# An antibody Fv against a Streptococcus hemagglutinin

The antibody covers a surface of Streptococcus hemagglutinin made of an acidic, helical stretch near the start of the sequence, several loops and the beginning of a later helix. Charged and polar side chains lie among small hydrophobic patches. Nothing here rests on measured binding, since every structure and outcome is predicted.

The target, possibly one domain of the protein: MQEFFETDFGEQLKSSVRKTKRQYDGQTIYEVVDKSIPGLKKGDQLYLDGSHKDHIEVFDKRGKFKKVINLDGSVNDVKTKNALGRNI

The starting Fv: VH: DVQLVESGGGLVQPGGSRKLSCAASGFTKKYETMHWVRQAPEKGLEWVAYISLKGNEKYYADTVKGRFTISRDNPKNTLFLQMTSLRSEDTAMYYCARYEFNKTVFIPVLAVWGAGTTVTVSS VL: DIQLTQSPASLAVSLGQRVTISCRASESVSLDEIDYLQWYQQKPGQPPKLLIYAASNLESGVPARFSGSGSGTDFSLNIHPVEEDDIAMYFCQQSLKTKLTFGGGTKLEIK

A model of the two together, with the target as the first chain:
């Protein structure tokens, strides 16, 4: 996550998320706290992929999978389709 | 001043190979997603390839898949397109373009383009 | 793949007139209330220049006579009043899918 927060996308997102005490797949879960973030909702949960650390996985506040975002902030439609139905 | 400069174009015979380069300069953040986009003479724009900021994610248009390879050398701020098995339909101006993250809409956009380099595939 | 269909393919208008260029997507380019559709201007001998991002947002330095609208599958670029500097090709482009696609382009001329 620290390397991600040094990217342009990650830097802008950093001020709108808070670190939680929860983990998934060895990665800390961050929670969206800013309701004005386009494409994200307050309470959405984020973590950096544990395998390659090359994308962000987004879940809603209830833990239901929403989408995969690349480190540049674009939607990864291929990984999003492959991850449908996952929960944390 | 941000700048992208392509090079390596020229005349090549069908079945030949060519490697394009794109030199990036003036960017505050050195690494970002890069694309190749081409435009055949008197035609529209065609996306060719994508490479992630770390270089570990690569995607290609179906028209070039298996023949072209995108790569990058991040310490040198350079993007490459290795082209092989070139065909007449690959004749085009080749642009490199860089994503720029937009904080208003929270997505990246292709805001920075090079001037392009021409590849001509002809007998 | 998302196909983008622009219309018209070309047009000629008088200075000061209004131009509307249409872009229709084969499937929605909107996700989570974001429209992943851009507009570019390309003058002869130059690379594309970003005009509009996310359907309706004006890129810095672009004149206010350019505007964008639409959502989902139907989008428009508007130019009013048209000036001589606006002679160019115009392209729409979607970025919702990893495989980016562009519209076929619209040639604007002044008669």
């Amino acid at each position: 996550m620290q390397e991600f927060f040094e990217t342009d996308f990650g830097e802008q997102l950093k001020s709108s998320v808070r670190k939680t005490k929860r983990q998934y797949d060895g990665q800390t879960i961050y929670e969206v706290v800013d309701k004005s973030i386009p494409g994200l909702k307050k309470g959405d949960q984020l973590y950096l992929d544990g395998s390659h650390k090359d994308h962000i996985e987004v879940f809603d506040k209830r833990g239901k999978f929403k989408k995969v975002i690349n480190l540049d902030g674009s939607v990864n439609d291929v990984k999003t389709k492959n991850a449908l139905g996952r929960n944390i | 001043d941000v700048q992208l400069v392509e090079s390596g174009g020229g005349l090549v015979q069908p079945g030949g190979s060519r490697k394009l380069s794109c030199a990036a300069s003036g960017f505050t953040k050195k690494y970002e997603t890069m694309h190749w986009v081409r435009q055949a003479p008197e035609k529209g724009l065609e996306w060719v390839a994508y490479i992630s900021l770390k270089g570990n994610e690569k995607y290609y248009a179906d028209t070039v898949k298996g023949r072209f390879t995108i790569s990058r050398d991040n310490p040198k701020n350079t993007l490459f397109l290795q082209m092989t098995s070139l065909r007449s339909e690959d004749t085009a101006m080749y642009y490199c373009a860089r994503y720029e993250f937009n904080k208003t809409v929270f997505i990246p956009v292709l805001a920075v383009w090079g001037a392009g380099t021409t590849v001509t595939v002809s007998s | 793949d998302i196909q983008l269909t622009q219309s018209p393919a070309s047009l000629a208008v008088s200075l000061g007139q209004r131009v509307t260029i249409s872009c229709r997507a084969s499937e929605s380019v909107s996700l989570d209330e974001i429209d992943y559709l851009q507009w570019y201007q390309q003058k002869p001998g130059q690379p594309p220049k970003l005009l509009i991002y996310a359907a309706s947002n004006l890129e810095s330095g672009v004149p206010a006579r350019f505007s964008g609208s639409g959502s989902g599958t139907d989008f428009s670029l508007n130019i009013h009043p048209v000036e001589e500097d606006d002679i160019a090709m115009y392209f729409c482009q979607q970025s919702l899918k990893t495989k980016l696609t562009f519209g076929g382009g619209t040639k604007l001329e002044i008669k």

Numbering is sequential along each chain and follows no antibody scheme.

## The loop around target Asp72 and its flanks

Round 1 makes heavy-chain T33E and K54H in the starting design, the initial lead. Thr33 hydrogen-bonds to target Asp72, while Lys54 forms a salt bridge with target Glu3 and bonds to the backbone of target Lys53. Judged against the current lead, the variant's predicted hold is far looser. Glu33 puts a negative charge beside target Asp72, a likely source of repulsion. His54 makes new hydrogen bonds but gives up the salt bridge, so both mutations may contribute.

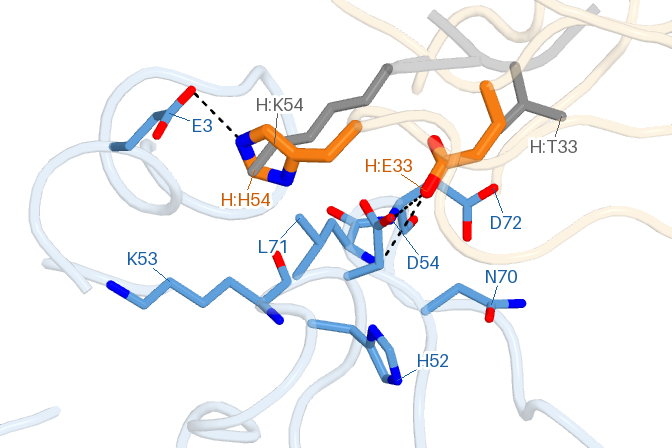
Heavy-chain T33E and K54H, with old side chains gray, new ones orange and target residues, including Glu3, Asp54 and Asp72, blue. Only one of the repeated predictions is pictured each time, with dashes for its possible hydrogen bonds; a bond that most other predictions lack is treated as absent in the text.

Round 2 pairs heavy-chain T33M, again opposite target Asp72, with Y59A, where the tyrosine hydrogen-bonds to target Asn76. The predicted call is far worse. The variant cannot be placed reliably on the target, so crowding by methionine and loss of the tyrosine's bond are only plausible explanations.

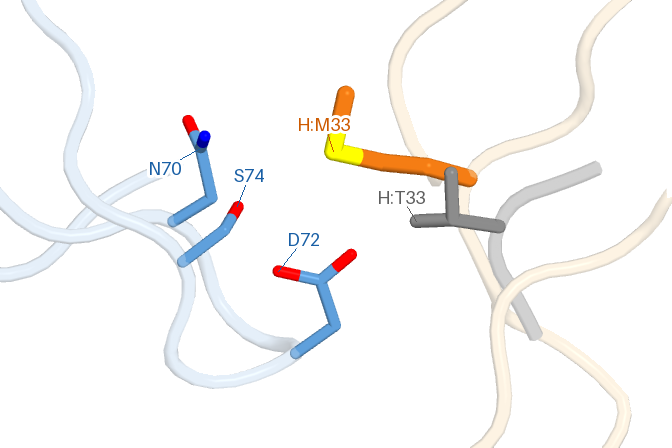
Heavy-chain T33M with target Asn70, Asp72 and Ser74.

Round 3 tries heavy-chain T33S and L53P. Thr33 bonds to target Asp72, and Leu53 rests on target Thr7 and Leu71. Computed binding shows a loss relative to the current lead. Ser33 keeps the hydrogen bond, but Pro53 leaves both of leucine's partners and only grazes target Asp72. Proline is the likelier cause, through lost packing or a restricted backbone.

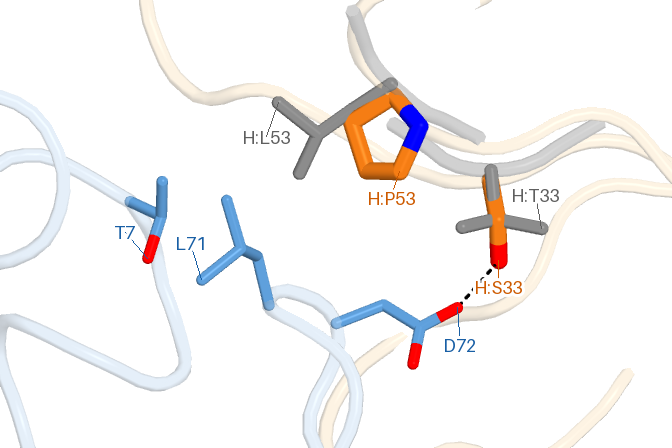
Heavy-chain T33S and L53P with target Thr7, Leu71 and Asp72.

Round 4 combines heavy-chain P108Q and light-chain Y36W. Pro108 lies against target Asp72, Gly73 and Ser74, and Tyr36 against target Val75. The modelled hold is looser than the current lead's. Gln108 hydrogen-bonds to the target loop's backbone but leaves its Gly73, while Trp36 finds no lasting contact. The new bonds may not repay the loss of close fit.

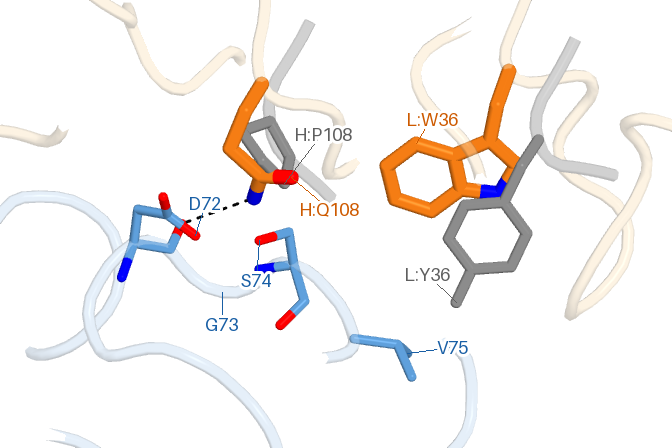
Heavy-chain P108Q and light-chain Y36W with target Asp72 through Val75.

Round 5 brings heavy-chain T33Y and F101L together with light-chain D32L and T98K. Thr33 meets target Asp72, and Phe101 covers target Asp8, Phe9 and Gln12. Light-chain Asp32 pairs with target Lys67, and Thr98 bonds to target Asp77. The call on predicted binding is far worse. No dependable complex emerges, and with so many contacts altered, no single mutation can be blamed.

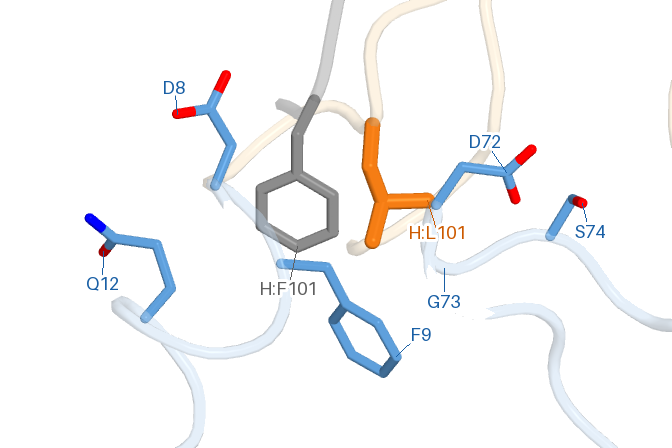
Heavy-chain F101L, laid onto the earlier design's pose, with target Asp8, Phe9 and Gln12.

Round 6 joins heavy-chain E57H to P108Q. Glu57 forms a salt bridge with target Lys79 while sitting near the like-charged target Asp54, and Pro108 covers the target's Asp72 loop. The result is a large loss in computed binding. His57 bonds to target Asp54 but forfeits the bridge, and Gln108 touches only target Asp72, against which heavy-chain Thr33 and Tyr99 no longer pack. Both the missing charge pair and the looser packing may matter.

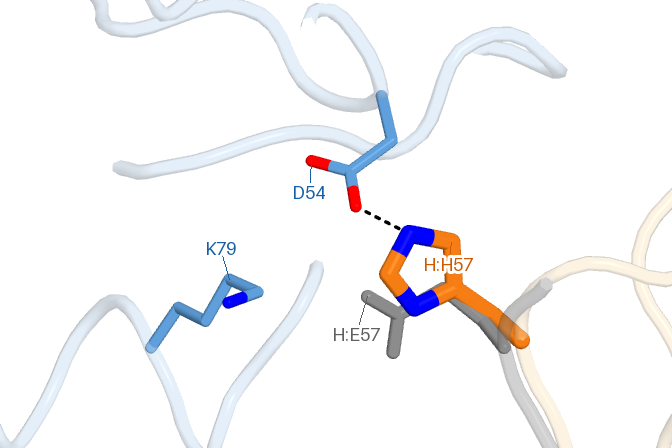
Heavy-chain E57H with target Asp54 and Lys79.

## The patch around target Pro38, and target Asp77

Round 7 makes light-chain I34H and T98D. Ile34 sits on target Pro38 and Gly39, and Thr98 bonds to target Asp77 through both backbone and side chain. Against the current lead, the expected hold is far looser. The binding arrangement is too uncertain to read, though an aspartate facing target Asp77 would probably be repelled.

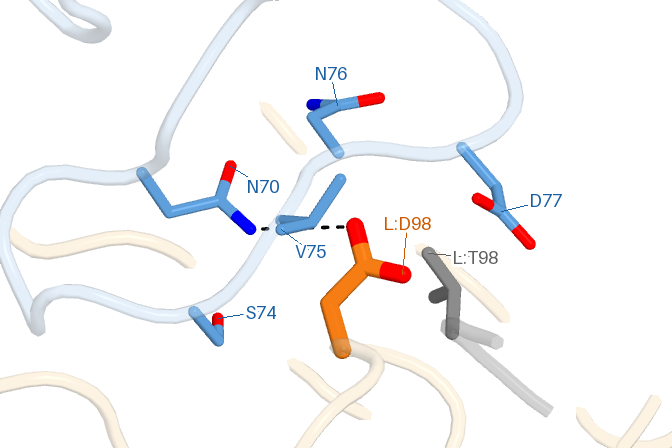
Light-chain T98D with target Asn70, Asn76 and Asp77.

Round 8 tests heavy-chain T33N and F106M. Thr33 contacts target Asp72, and Phe106 spans target Phe9, Gln12, Leu13, Ile37 and Pro38. The computed call is far worse. Asn33 still bonds to target Asp72 but stops packing against it, as does heavy-chain Tyr99. Met106 loses target Phe9 and Leu13, and heavy-chain Tyr59 loses its bond to target Asn76. A poorer fit at either mutated site could be responsible.

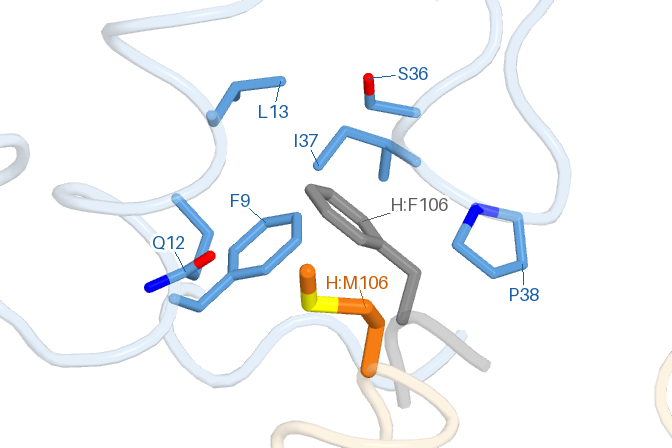
Heavy-chain F106M with target Phe9, Gln12, Leu13, Ile37 and Pro38.

Round 9 makes heavy-chain Y31H and F106L. Tyr31 has no persistent target contact, while Phe106 reaches from the target's early helix to its Pro38 loop. Predicted binding shows a gain, and the variant becomes the current lead. His31 also stays clear of the target, and heavy-chain Lys54 gains packing against target Lys53 and Leu71. Leu106 keeps target Gln12, Ile37 and Pro38, just as methionine does, so its contacts do not explain the gain. They do suggest that T33N is the greater liability in round 8.

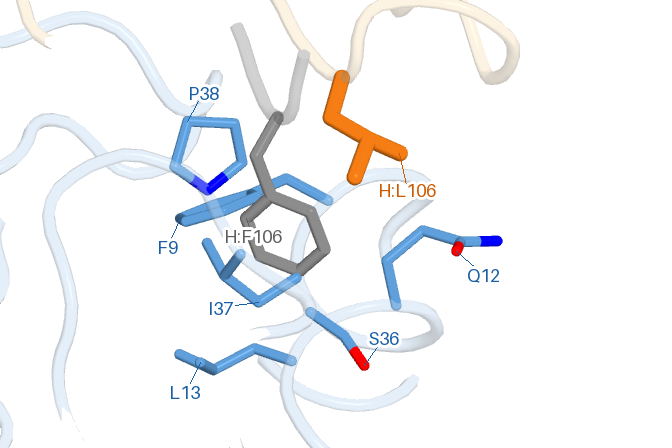
Heavy-chain F106L with target Phe9, Gln12, Leu13, Ile37 and Pro38.

## Target Asp54, Leu71 and the acidic helix

Round 10 adds heavy-chain N56S and E57D. In the current lead, Asn56 touches target His52 and bonds to target Asp54, while Glu57 pairs with target Lys79. The modelled hold is firmer, and both mutations carry forward. Ser56 preserves asparagine's contacts, Asp57 keeps the salt bridge, and the backbone of heavy-chain Gly55 gains a bond to target Asp54. Shorter side chains may let this loop settle better, despite the like charges of Asp57 and target Asp54.

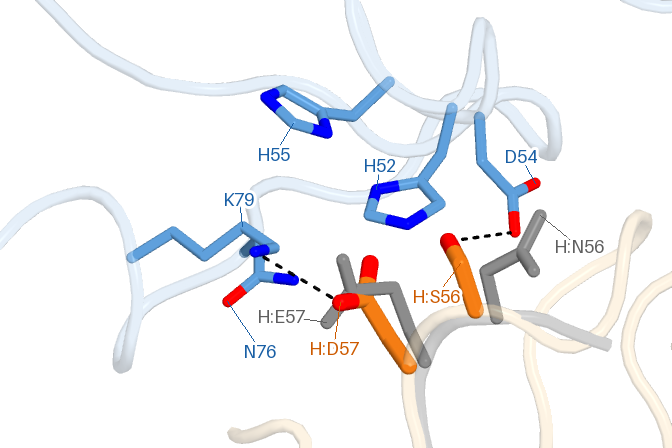
Heavy-chain N56S and E57D with target His52, Asp54 and Lys79.

Round 11 tries heavy-chain L53I and light-chain K97R, where the old residues touch target Leu71 and Asp77, respectively. The predicted call is no real difference, and the current lead stays. Both replacements keep those partners, and Ile53 also reaches target Asp72. Heavy-chain Lys30 takes over from Lys29 at target Asp8 and Glu11. Similar chemistry appears to serve about equally well.

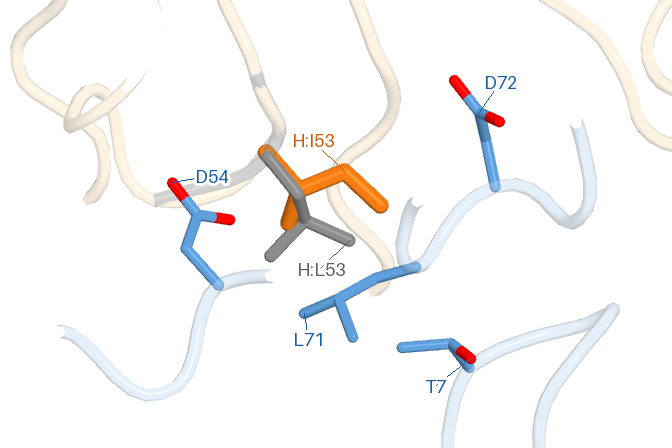
Heavy-chain L53I with target Thr7, Asp54, Leu71 and Asp72.

Round 12 makes heavy-chain K29L, S52N, S56A and L106N. Lys29 contacts target Glu6, Thr7 and Asp8 and pairs with target Glu11. Both serines hydrogen-bond to target Asp54, and Leu106 covers target Gln12, Ile37 and Pro38. Computed binding shows a loss against the current lead. Leu29 disengages, while Asn52 and Ala56 only brush target Asp54. Asn106 gains hydrogen bonds but leaves target Ile37. The dismantled bonding around target Asp54 is a likely cost, though it is not isolated.

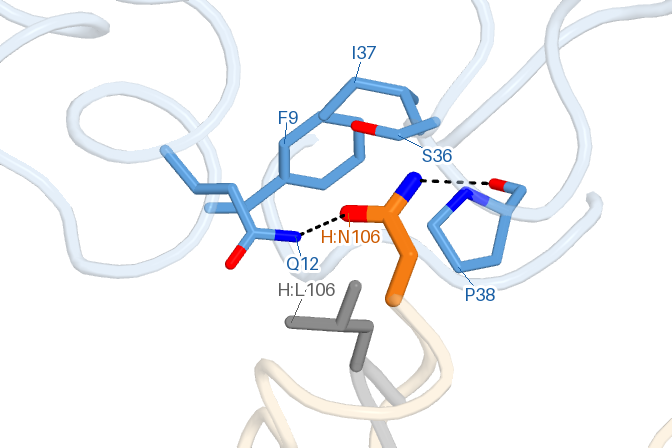
Heavy-chain L106N with target Gln12, Ile37 and Pro38.

Round 13 combines heavy-chain K29F, T33A and L53I with light-chain Y36R. Lys29 engages the acidic helix, Thr33 bonds to target Asp72 and Leu53 touches target Leu71, while Tyr36 now has no stable contact. The predicted hold is firmer, and this variant becomes the current lead. Ala33 packs against target Asp72, which gains a hydrogen bond from heavy-chain Tyr50. Ile53 keeps target Leu71. Phe29 and Arg36 stay off the target, but heavy-chain His31 now meets target Glu6 and Thr7. No mutation can take sole credit, yet small size seems to matter more than a hydroxyl at heavy-chain position 33.

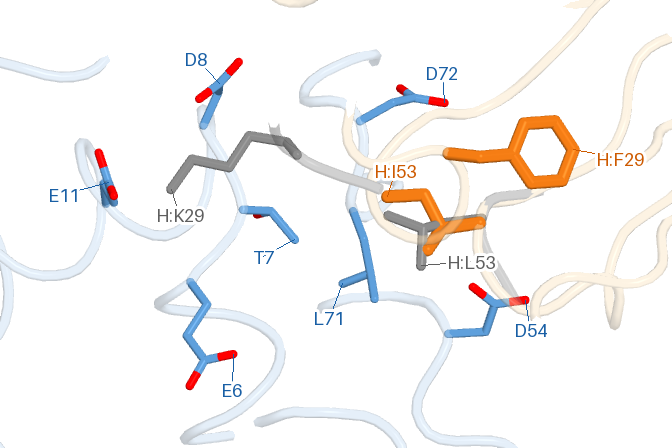
Heavy-chain L53I and K29F with target Glu6, Thr7, Glu11 and Leu71.

## Target Asn76 and the surfaces facing CDR-H3

Round 14 tests heavy-chain L106M and light-chain T98N. Leu106 lies on target Gln12, Ile37 and Pro38, and Thr98 bonds to target Asp77. The modelled call is about even, so neither mutation is kept. Met106 loses target Ile37, while Asn98 adds bonds to target Asn70 and Asn76. The effects may cancel, or both may be small.

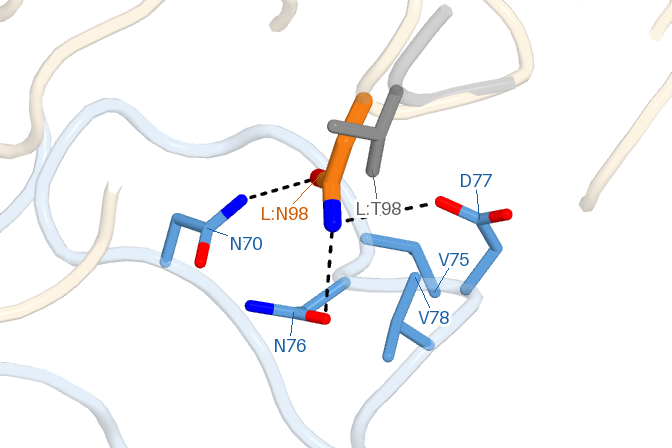
Light-chain T98N with target Asn70, Asn76 and Asp77.

Round 15 makes heavy-chain D57E, Y59Q, K103E and P108Y. Asp57 pairs with target Lys79, Tyr59 meets target Asn76 and Val78, Lys103 pairs with target Asp8, and Pro108 fits against the target's Asp72 loop. Predicted binding shows a large loss relative to the current lead. There is no trustworthy placement to inspect, but Glu103 could repel target Asp8, and tyrosine may be too bulky for proline's space.

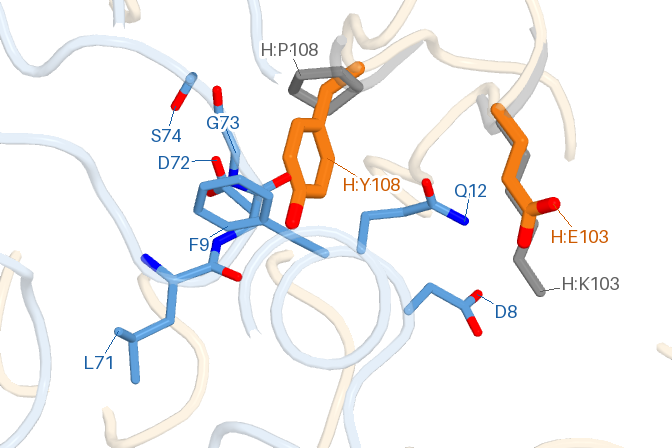
Heavy-chain P108Y and K103E, laid onto the earlier design's pose, with target Asp8, Gln12, Asp72 and Ser74.

## The interface as a whole

The best design comes from round 13. Its modelled interface is confident, and its predicted binding is far better than the starting design's. It carries heavy-chain K29F, Y31H, T33A, L53I, N56S, E57D and F106L, plus light-chain Y36R.

Its sequence: VH: DVQLVESGGGLVQPGGSRKLSCAASGFTFKHEAMHWVRQAPEKGLEWVAYISIKGSDKYYADTVKGRFTISRDNPKNTLFLQMTSLRSEDTAMYYCARYEFNKTVLIPVLAVWGAGTTVTVSS VL: DIQLTQSPASLAVSLGQRVTISCRASESVSLDEIDRLQWYQQKPGQPPKLLIYAASNLESGVPARFSGSGSGTDFSLNIHPVEEDDIAMYFCQQSLKTKLTFGGGTKLEIK

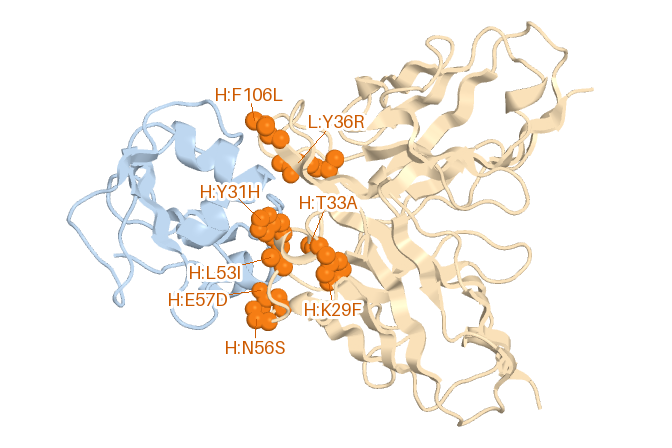
The final complex, with the target pale blue, the binder pale orange and side chains that differ from the start as orange spheres.

The predictions favor a compact fit around target Asp72, with a small residue such as alanine at heavy-chain position 33, proline at 108, and Tyr50 and Tyr99 alongside. They favor serines at heavy-chain 52 and 56 to bond with target Asp54, an acid at 57 for target Lys79, and tyrosine at 59 for target Asn76. For hydrophobic cover, they favor leucine or isoleucine at heavy-chain 53, leucine at 106 and the retained Phe101. The leads also keep light-chain Asp32 beside target Lys67, Ile34 on target Pro38, and a neutral hydrogen-bonding residue at light-chain 98 facing target Asp77.

Because the mutations come in groups, each preference is an inference. With that limit, the predictions argue against anything larger than threonine at heavy-chain 33, proline at heavy-chain 53, replacing heavy-chain Pro108, and adding acids opposite target Asp8, Asp72 or Asp77. They give no reason to trade close packing or the salt bridge to target Lys79 for extra hydrogen bonds.